User: The target is an SKP1-like protein from Mesangiospermae, possibly a single domain of it.

Target sequence: MAAAGDAGEKKMVTLKSSDGEEFEVEEAVAMESQTIRHMIEDDCADNGIPLPNVTSKILSKVIEYCNKHVQAKPADAAAAGAAAPDAAAPPAEDLKNWDAEFVKVDQTTLFDLILAANFLNIKGLLDLTCQTVADMIKGKTPEEIRKTFNIKNDFTPEEEEEIRRENQWAFE

Starting minibinder: SRRRRRLRRDIRFLKRALELAEERASGEDAEKLYILRQMRRSAAAVKGYSDEVLEKFVQVLAIVFRYRMPEVFEEAEEERRRQ

Co-folded model of the target and the binder:
Amino acid sequence: MAAAGDAGEKKMVTLKSSDGEEFEVEEAVAMESQTIRHMIEDDCADNGIPLPNVTSKILSKVIEYCNKHVQAKPADAAAAGAAAPDAAAPPAEDLKNWDAEFVKVDQTTLFDLILAANFLNIKGLLDLTCQTVADMIKGKTPEEIRKTFNIKNDFTPEEEEEIRRENQWAFE
Amino acid sequence: SRRRRRLRRDIRFLKRALELAEERASGEDAEKLYILRQMRRSAAAVKGYSDEVLEKFVQVLAIVFRYRMPEVFEEAEEERRRQ
């Protein structure tokens, strides 16, 4: 609540990753997650918020995204312009370029980001990552898609036949 | 195993959700359907998916499906619960 707290006391929230690492983030950054917002509003953040399905690697990237977008949300730079000249929010095109670079990650990381964005209910990140998957698929054959997502078959012949039988809808 | 049973259930659910999407979609949804079909085909057509990799891919497909066609996804979920 920037208007209510013009004195600028920053509130911090501790997020605990699934592998035990703790991240201290500004409340405004954490509030980009509707899941975390709900916990803060219910006073469930006093001892840190455990995120049992988000590794520290992925959580650090989620925080990076949220921090960048919090800084850009007073992107009507007039609202944030009072904050600092060096904090001038990038134009919408610059943020799109930042987002494009942000999702230049391997498939495993991209999928983990989708899962985290879904769990944490971070609409912008979910939009970005789901669109990235859509863009990678667009205009590709199934063979090209398998290469893009590094999907490899390591089932035994018995397992493969069982899966094929039960999932006929995909095997022509 | 429990992982394989859950995986089979989820794939069966997504097949049904895609059938509903085909029935509900207009021409405006063509790109959404194409993407969902290709993701489904990719998940099922590759020999030797590890259960872990395939499970993650199926979870992602469900998320993308719900994100792009939420009302159809909800209809499919309600249908499953009634059965």

Expert: All structures and effects on binding here are predictions, not measurements, and may be mistaken.

User: What does I63N do in the binder's third helix?

Expert: I63 rests against the target's I114, L115 and N118. With asparagine there, the design is predicted to bind much more weakly than the start. No reliable bound arrangement emerges, probably because a short polar amide covers this largely nonpolar patch poorly.

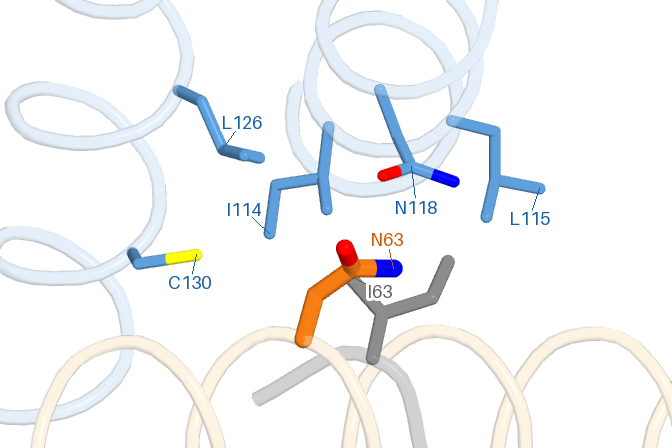
I63N near target I114, L115 and N118, with the old side chain gray, the new one orange and target residues blue. Throughout, dashed lines are the polar contacts of just the one model drawn; some don't hold up in repeat predictions, and the text doesn't count them.

User: What about R4N, in the first helix?

Expert: R4 has no lasting contact with the target. The change is predicted to weaken binding, so it is dropped. N4 also lacks a partner. Elsewhere, binder R40 and V60 gain target A170 and V133 while binder A44 loses F171, which does not clearly explain the result.

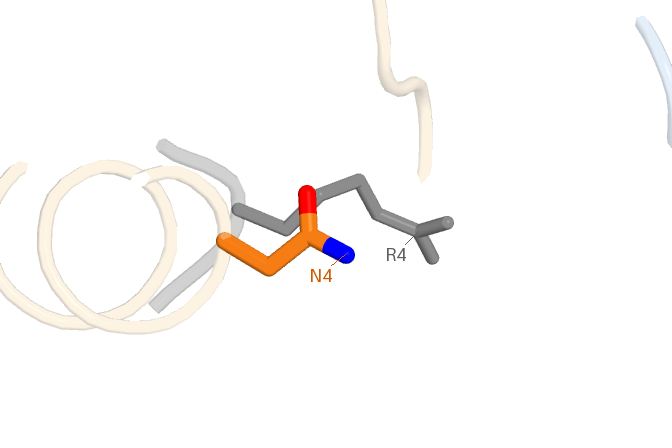
R4N, with the old binder laid onto the new pose and no target residue near enough to draw.

User: And G48R+F57L?

Expert: G48, in the second helix, grazes target K152, N153 and F155, while F57, in the third, lies against F111 and F149. Predicted binding is far weaker than for the starting design. The binder cannot be placed with confidence. Losing an aromatic ring beside the target's phenylalanines may be costly, but neither change is tested alone.

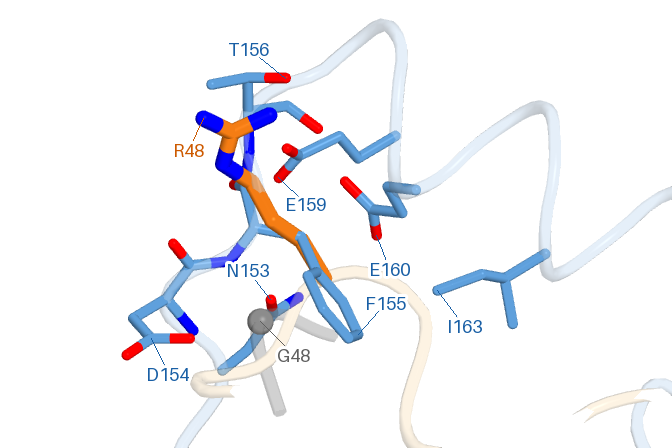
G48R laid onto the earlier pose, near target N153, F155, E160 and I163.

User: How does I63H fare?

Expert: It replaces the isoleucine that meets target I114, L115 and N118. This design is predicted to bind much more weakly, leaving the start in place. Its position on the target is uncertain. A flat, polar ring seems a poor substitute for a branched hydrocarbon here.

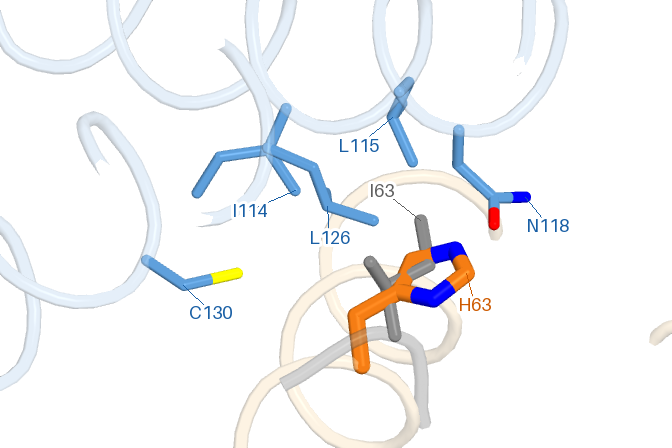
I63H beside target I114, L115 and N118.

User: What happens with F57Y?

Expert: F57 contacts the target's F111 and F149. The tyrosine version is predicted to bind more tightly and becomes the best design so far. Y57 keeps both aromatic partners, so the site appears to have room for the hydroxyl, though the contacts do not explain the gain.

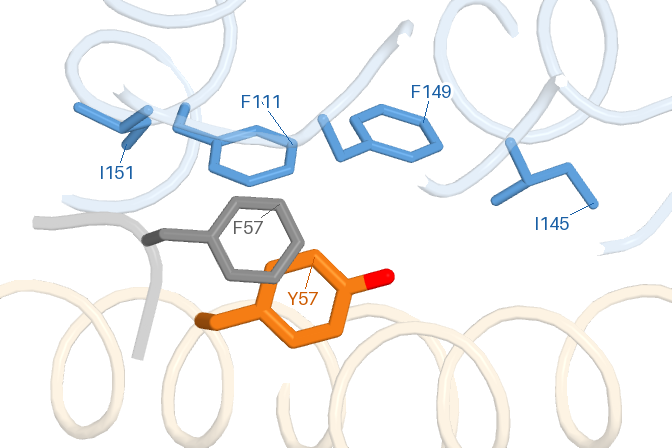
F57Y among target F111, I145, F149 and I151.

User: What if V53A is added?

Expert: V53, in the third helix, leans on target I151. Predicted binding is about the same, and the change is not kept. Alanine makes no steady contact, which suggests that the valine's contact contributes little.

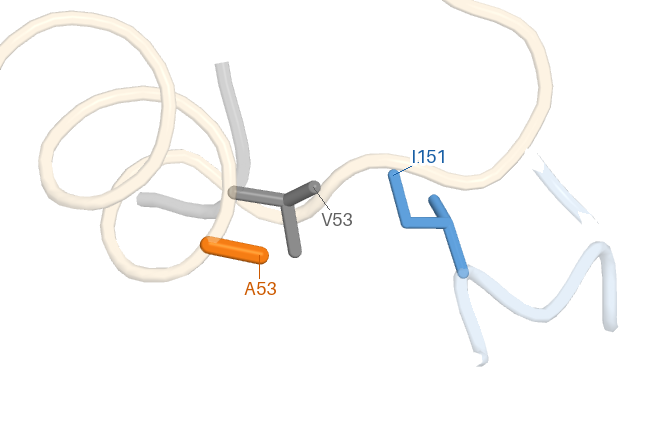
V53A next to target I151.

User: What comes of I35A+L54K?

Expert: I35, in the second helix, covers target A134 and I137, and L54, in the third, meets F171. The pair is predicted to bind far more weakly than the best design so far. The binder shifts, with A35 only brushing target I137 and K54 hardly reaching F155. Both changes give up hydrophobic contact, and either could be responsible.

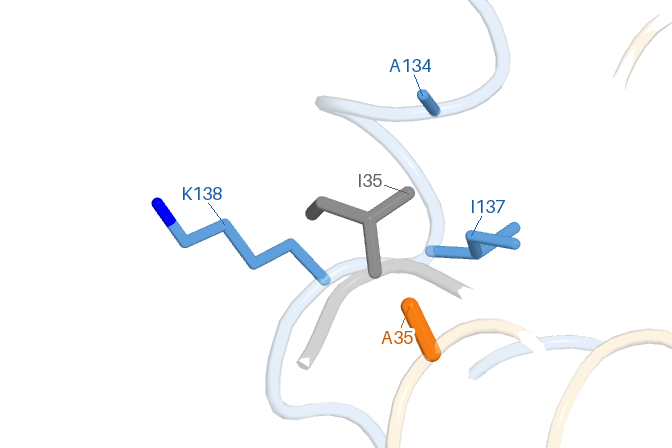
I35A beside target A134, I137 and K138.

User: And G48L+Q59W?

Expert: G48 lightly touches target N153 and E160, as third-helix Q59 does L115. Much weaker binding is predicted, so neither change stays. L48 now lies against target F155 and I163, and W59 against L115. These added contacts leave the loss unexplained, a reminder that more contact need not mean a better fit.

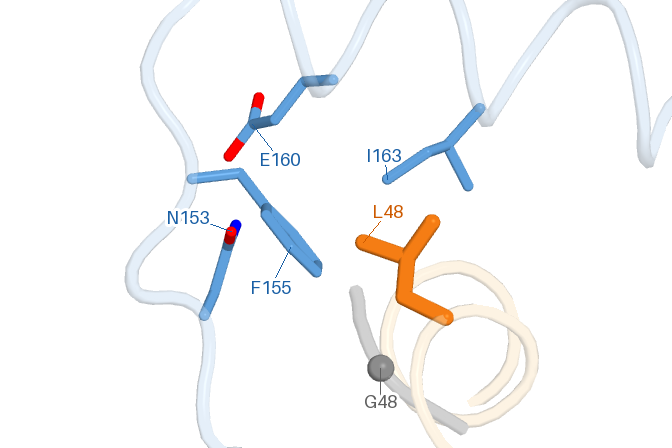
G48L near target N153, F155, E160 and I163.

User: What does I63Q give?

Expert: I63 still sits against target I114, L115 and N118. The design is predicted to bind more weakly than F57Y alone. Glutamine retains I114 and N118 but loses L115. As with asparagine and histidine, the likely problem is a polar group on a mostly nonpolar surface.

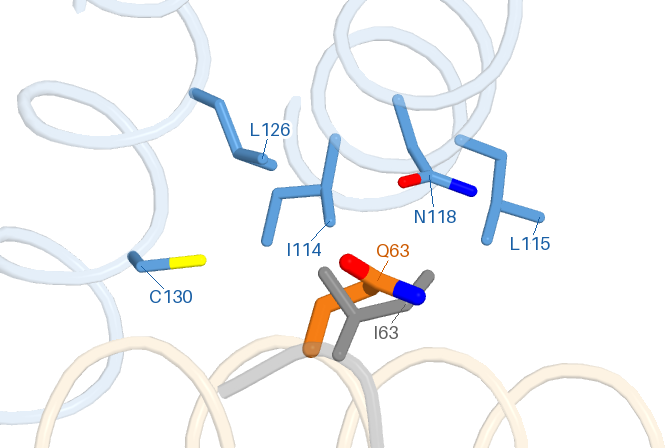
I63Q facing target I114, L115 and N118.

User: How about Y49E, in the second helix?

Expert: Y49 skims target I151, N153 and I163. Glutamate is predicted to weaken binding and is discarded. E49 contacts target I151 and K152 and hydrogen-bonds to the K152 backbone. However, binder E31 loses its salt bridge to target K138, and binder Y67 leaves C130. Those losses may outweigh the gains.

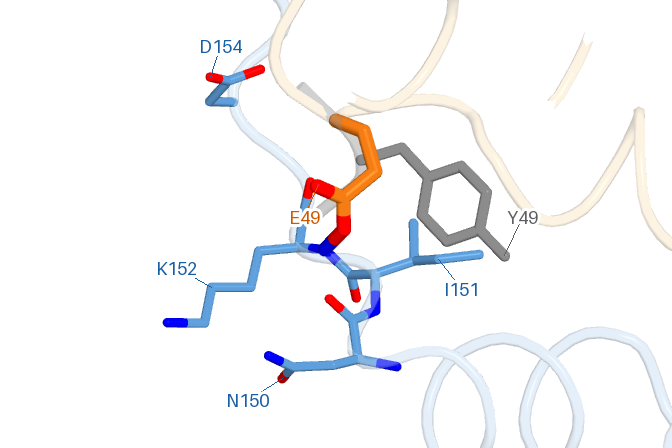
Y49E near target I151 and K152, with the old binder laid onto the new pose.

User: What is the effect of V60W?

Expert: V60, in the third helix, nestles against target F111 and I114. With tryptophan, the design is predicted to bind far more weakly and is set aside. There is no dependable model of the complex. The large ring system probably cannot fit where the compact valine sits.

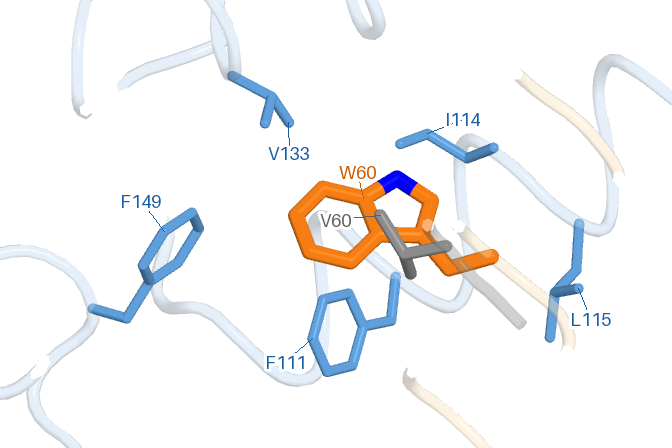
V60W among target F111, I114, L115, V133 and F149.

User: And I63V+R68F, both in the third helix?

Expert: I63 touches target I114, L115 and N118, while R68 only grazes Q131 and A134. This design is predicted to bind more tightly, so both changes join F57Y in the best design so far. V63 keeps I114 and N118, and F68 settles onto A134. Valine plausibly preserves the nonpolar fit while phenylalanine adds hydrophobic cover, but their contributions cannot be separated.

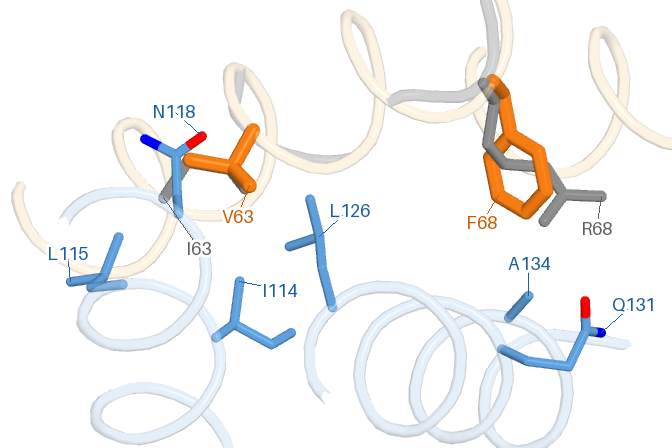
I63V+R68F near target I114, N118, Q131 and A134, with the old binder laid onto the new pose.

User: What does D51E do?

Expert: D51, early in the third helix, makes only glancing contact with target F155. Predicted binding is essentially unchanged, so aspartate stays. E51 has no steady partner, as might be expected of a peripheral position where either acid will do.

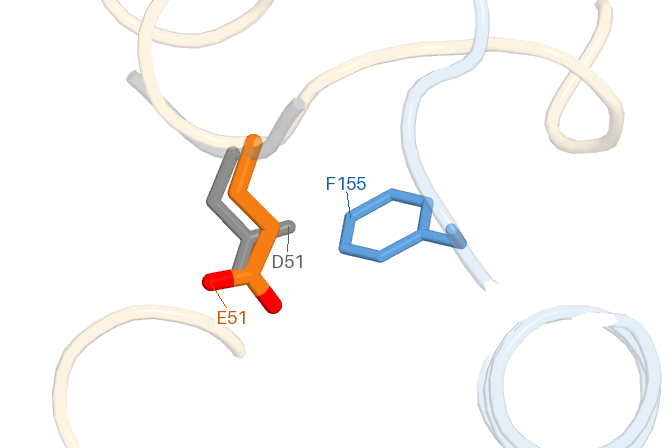
D51E near target F155, with the old binder laid onto the new pose.

User: What about A45N+V46H+V63T+F68S?

Expert: In the second helix, A45 brushes target R164 and V46 has no regular partner. V63 meets target I114 and N118, and F68 meets A134. Together the changes are predicted to make binding much weaker, and none is kept. N45 and H46 scarcely reach target R146, T63 retains the valine's partners, and S68 loses A134. Making the nonpolar contacts at 63 and 68 polar is a plausible cause, though no change is isolated.

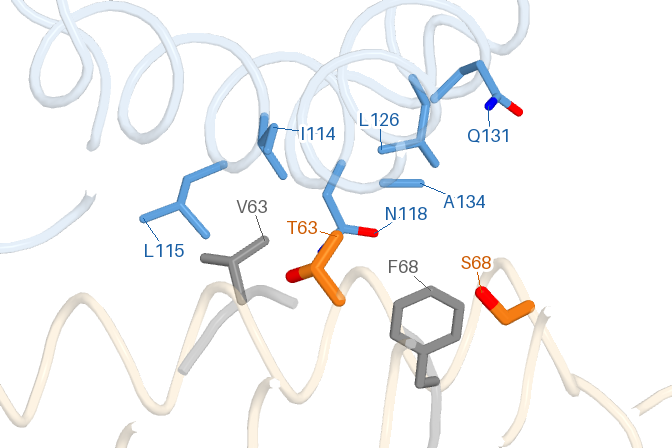
V63T+F68S beside target I114, N118 and A134.

User: How does R4K+R41M+K47Q+V53W compare?

Expert: R4 has no stable contact. In the second helix, R41 rests on target P142 and K47 skims N153 and E160, while V53 meets I151. The design is predicted to bind more weakly than the best design so far. W53 reaches target F111, F149 and I151, but the binder moves and the other new residues find no lasting partners. The tryptophan's bulk or the lost P142 contact might be to blame.

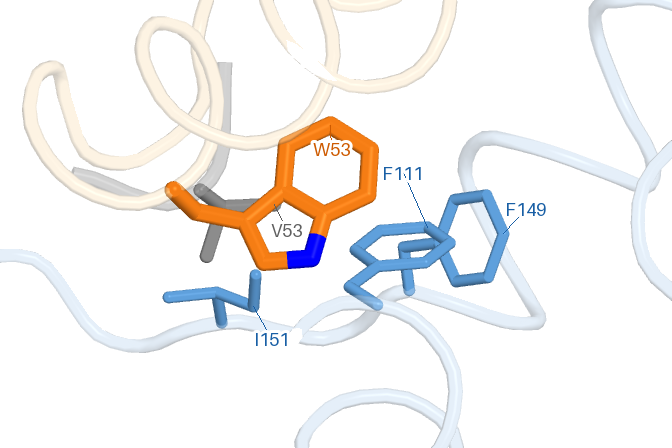
V53W near target F111, F149 and I151, with the old binder laid onto the new pose.

User: And R37K+S42A+A44E+G48R, all in the second helix?

Expert: R37 lacks a steady partner. S42 hydrogen-bonds to the backbone of target P142 and touches I145, A44 lies against F171, and G48 grazes N153 and E160. Tighter binding is predicted, making this the best design so far.

The binder repositions. K37 stays free, A42 meets target F149, and E44 keeps F171. R48 forms a salt bridge with target E160 and lies along I163, which suits arginine's charged tip and hydrocarbon stem. Binder R4 also gains target W169, although the salt bridge from binder E31 to K138 is lost. G48R also appeared with F57L, where predicted binding fell sharply, so the credit belongs to the combination.

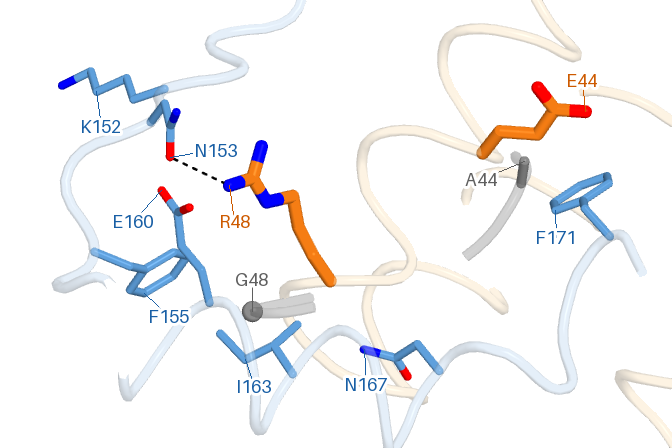
G48R+A44E near target E160, I163 and F171, with the old binder laid onto the new pose.

User: What happens with R8M+M39W?

Expert: R8, in the first helix, lies on target W169, and M39, in the second, on V133 and I137. This pair is predicted to bind much more weakly and is not adopted. W39 adds target F111 and F149, but the binder shifts, M8 has no steady contact, and binder R4 and L7 lose W169. The bulky ring may push the binder out of position, or losing R8 may release the first helix.

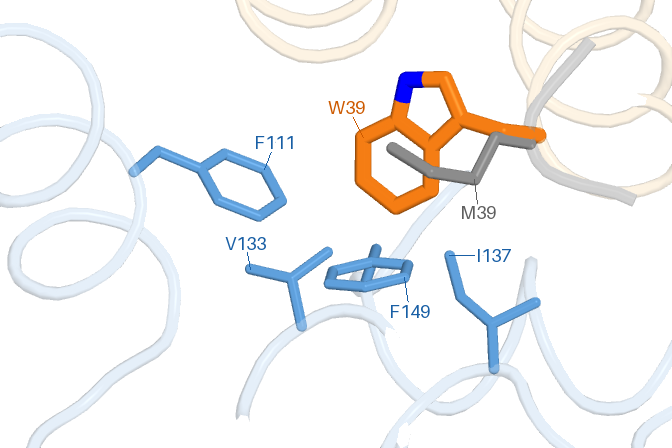
M39W among target F111, V133, I137 and F149, with the old binder laid onto the new pose.

User: And Y34D+Y49F+L54A+K56Q?

Expert: In the second helix, Y34 contacts target I137 and Y49 contacts F155, and they hydrogen-bond to the backbones of K140 and K152, respectively. In the third, L54 meets target W169, while K56 touches F111 and forms a salt bridge with D112. Predicted binding is far weaker, so the best design so far stands.

In a shifted pose, D34 and A54 have no lasting contacts. F49 moves onto target R146, I151 and N153 without the backbone bond, and Q56 keeps F111 but only hydrogen-bonds to D112. Binder R4 and L7 again lose W169. Several losses probably add up.

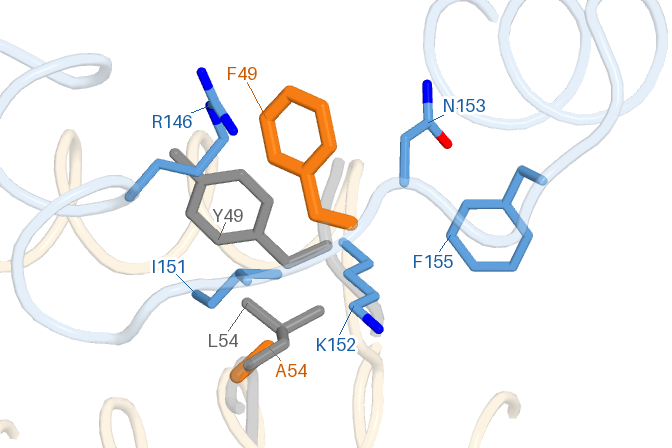
Y49F+L54A near target R146, I151, N153 and F155, with the old binder laid onto the new pose.

User: Which design is best overall?

Expert: The one carrying R37K+S42A+A44E+G48R+F57Y+I63V+R68F. It is predicted to bind much more tightly than the start, with a confidently modelled interface.

Its sequence: SRRRRRLRRDIRFLKRALELAEERASGEDAEKLYILKQMRRAAEAVKRYSDEVLEKYVQVLAVVFRYFMPEVFEEAEEERRRQ

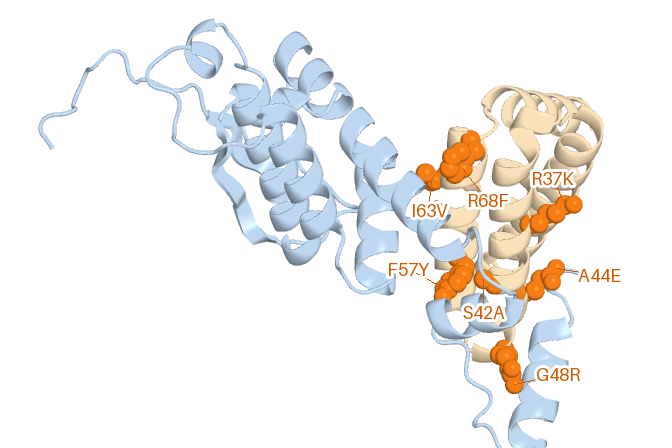
The final complex, with the target pale blue, the binder pale orange and side chains that differ from the start as orange spheres.

User: What does this target want from a binder?

Expert: The predictions favor a closely fitted, largely nonpolar face. On the binder's third helix, that means tyrosine at 57 against target F111 and F149, the only gain traced to a single change, and compact branched hydrocarbons at 60 and 63 against I114. Phenylalanine at 68 over target A134 is favored together with V63. On the second helix, I35 and M39 cover the patch around target I137.

Around this core, the favored design combines nonpolar contact with polar bonds. Binder Y34 and Y49 bond to the target backbone and Y67 to D127, while R48 and K56 pair with target E160 and D112. Binder R4, L7, R8 and L54 gather around target W169. Support for these comes mostly from modelled contacts and grouped changes, so their individual worth is less certain.

The predictions argue against polar residues at 63, tryptophan at 60, and combinations that strip large side chains from 34, 35, 54 or 68. They also discourage bulk for its own sake: designs with tryptophan at 39, 53 or 59 gain local contacts, yet each is predicted to bind more weakly.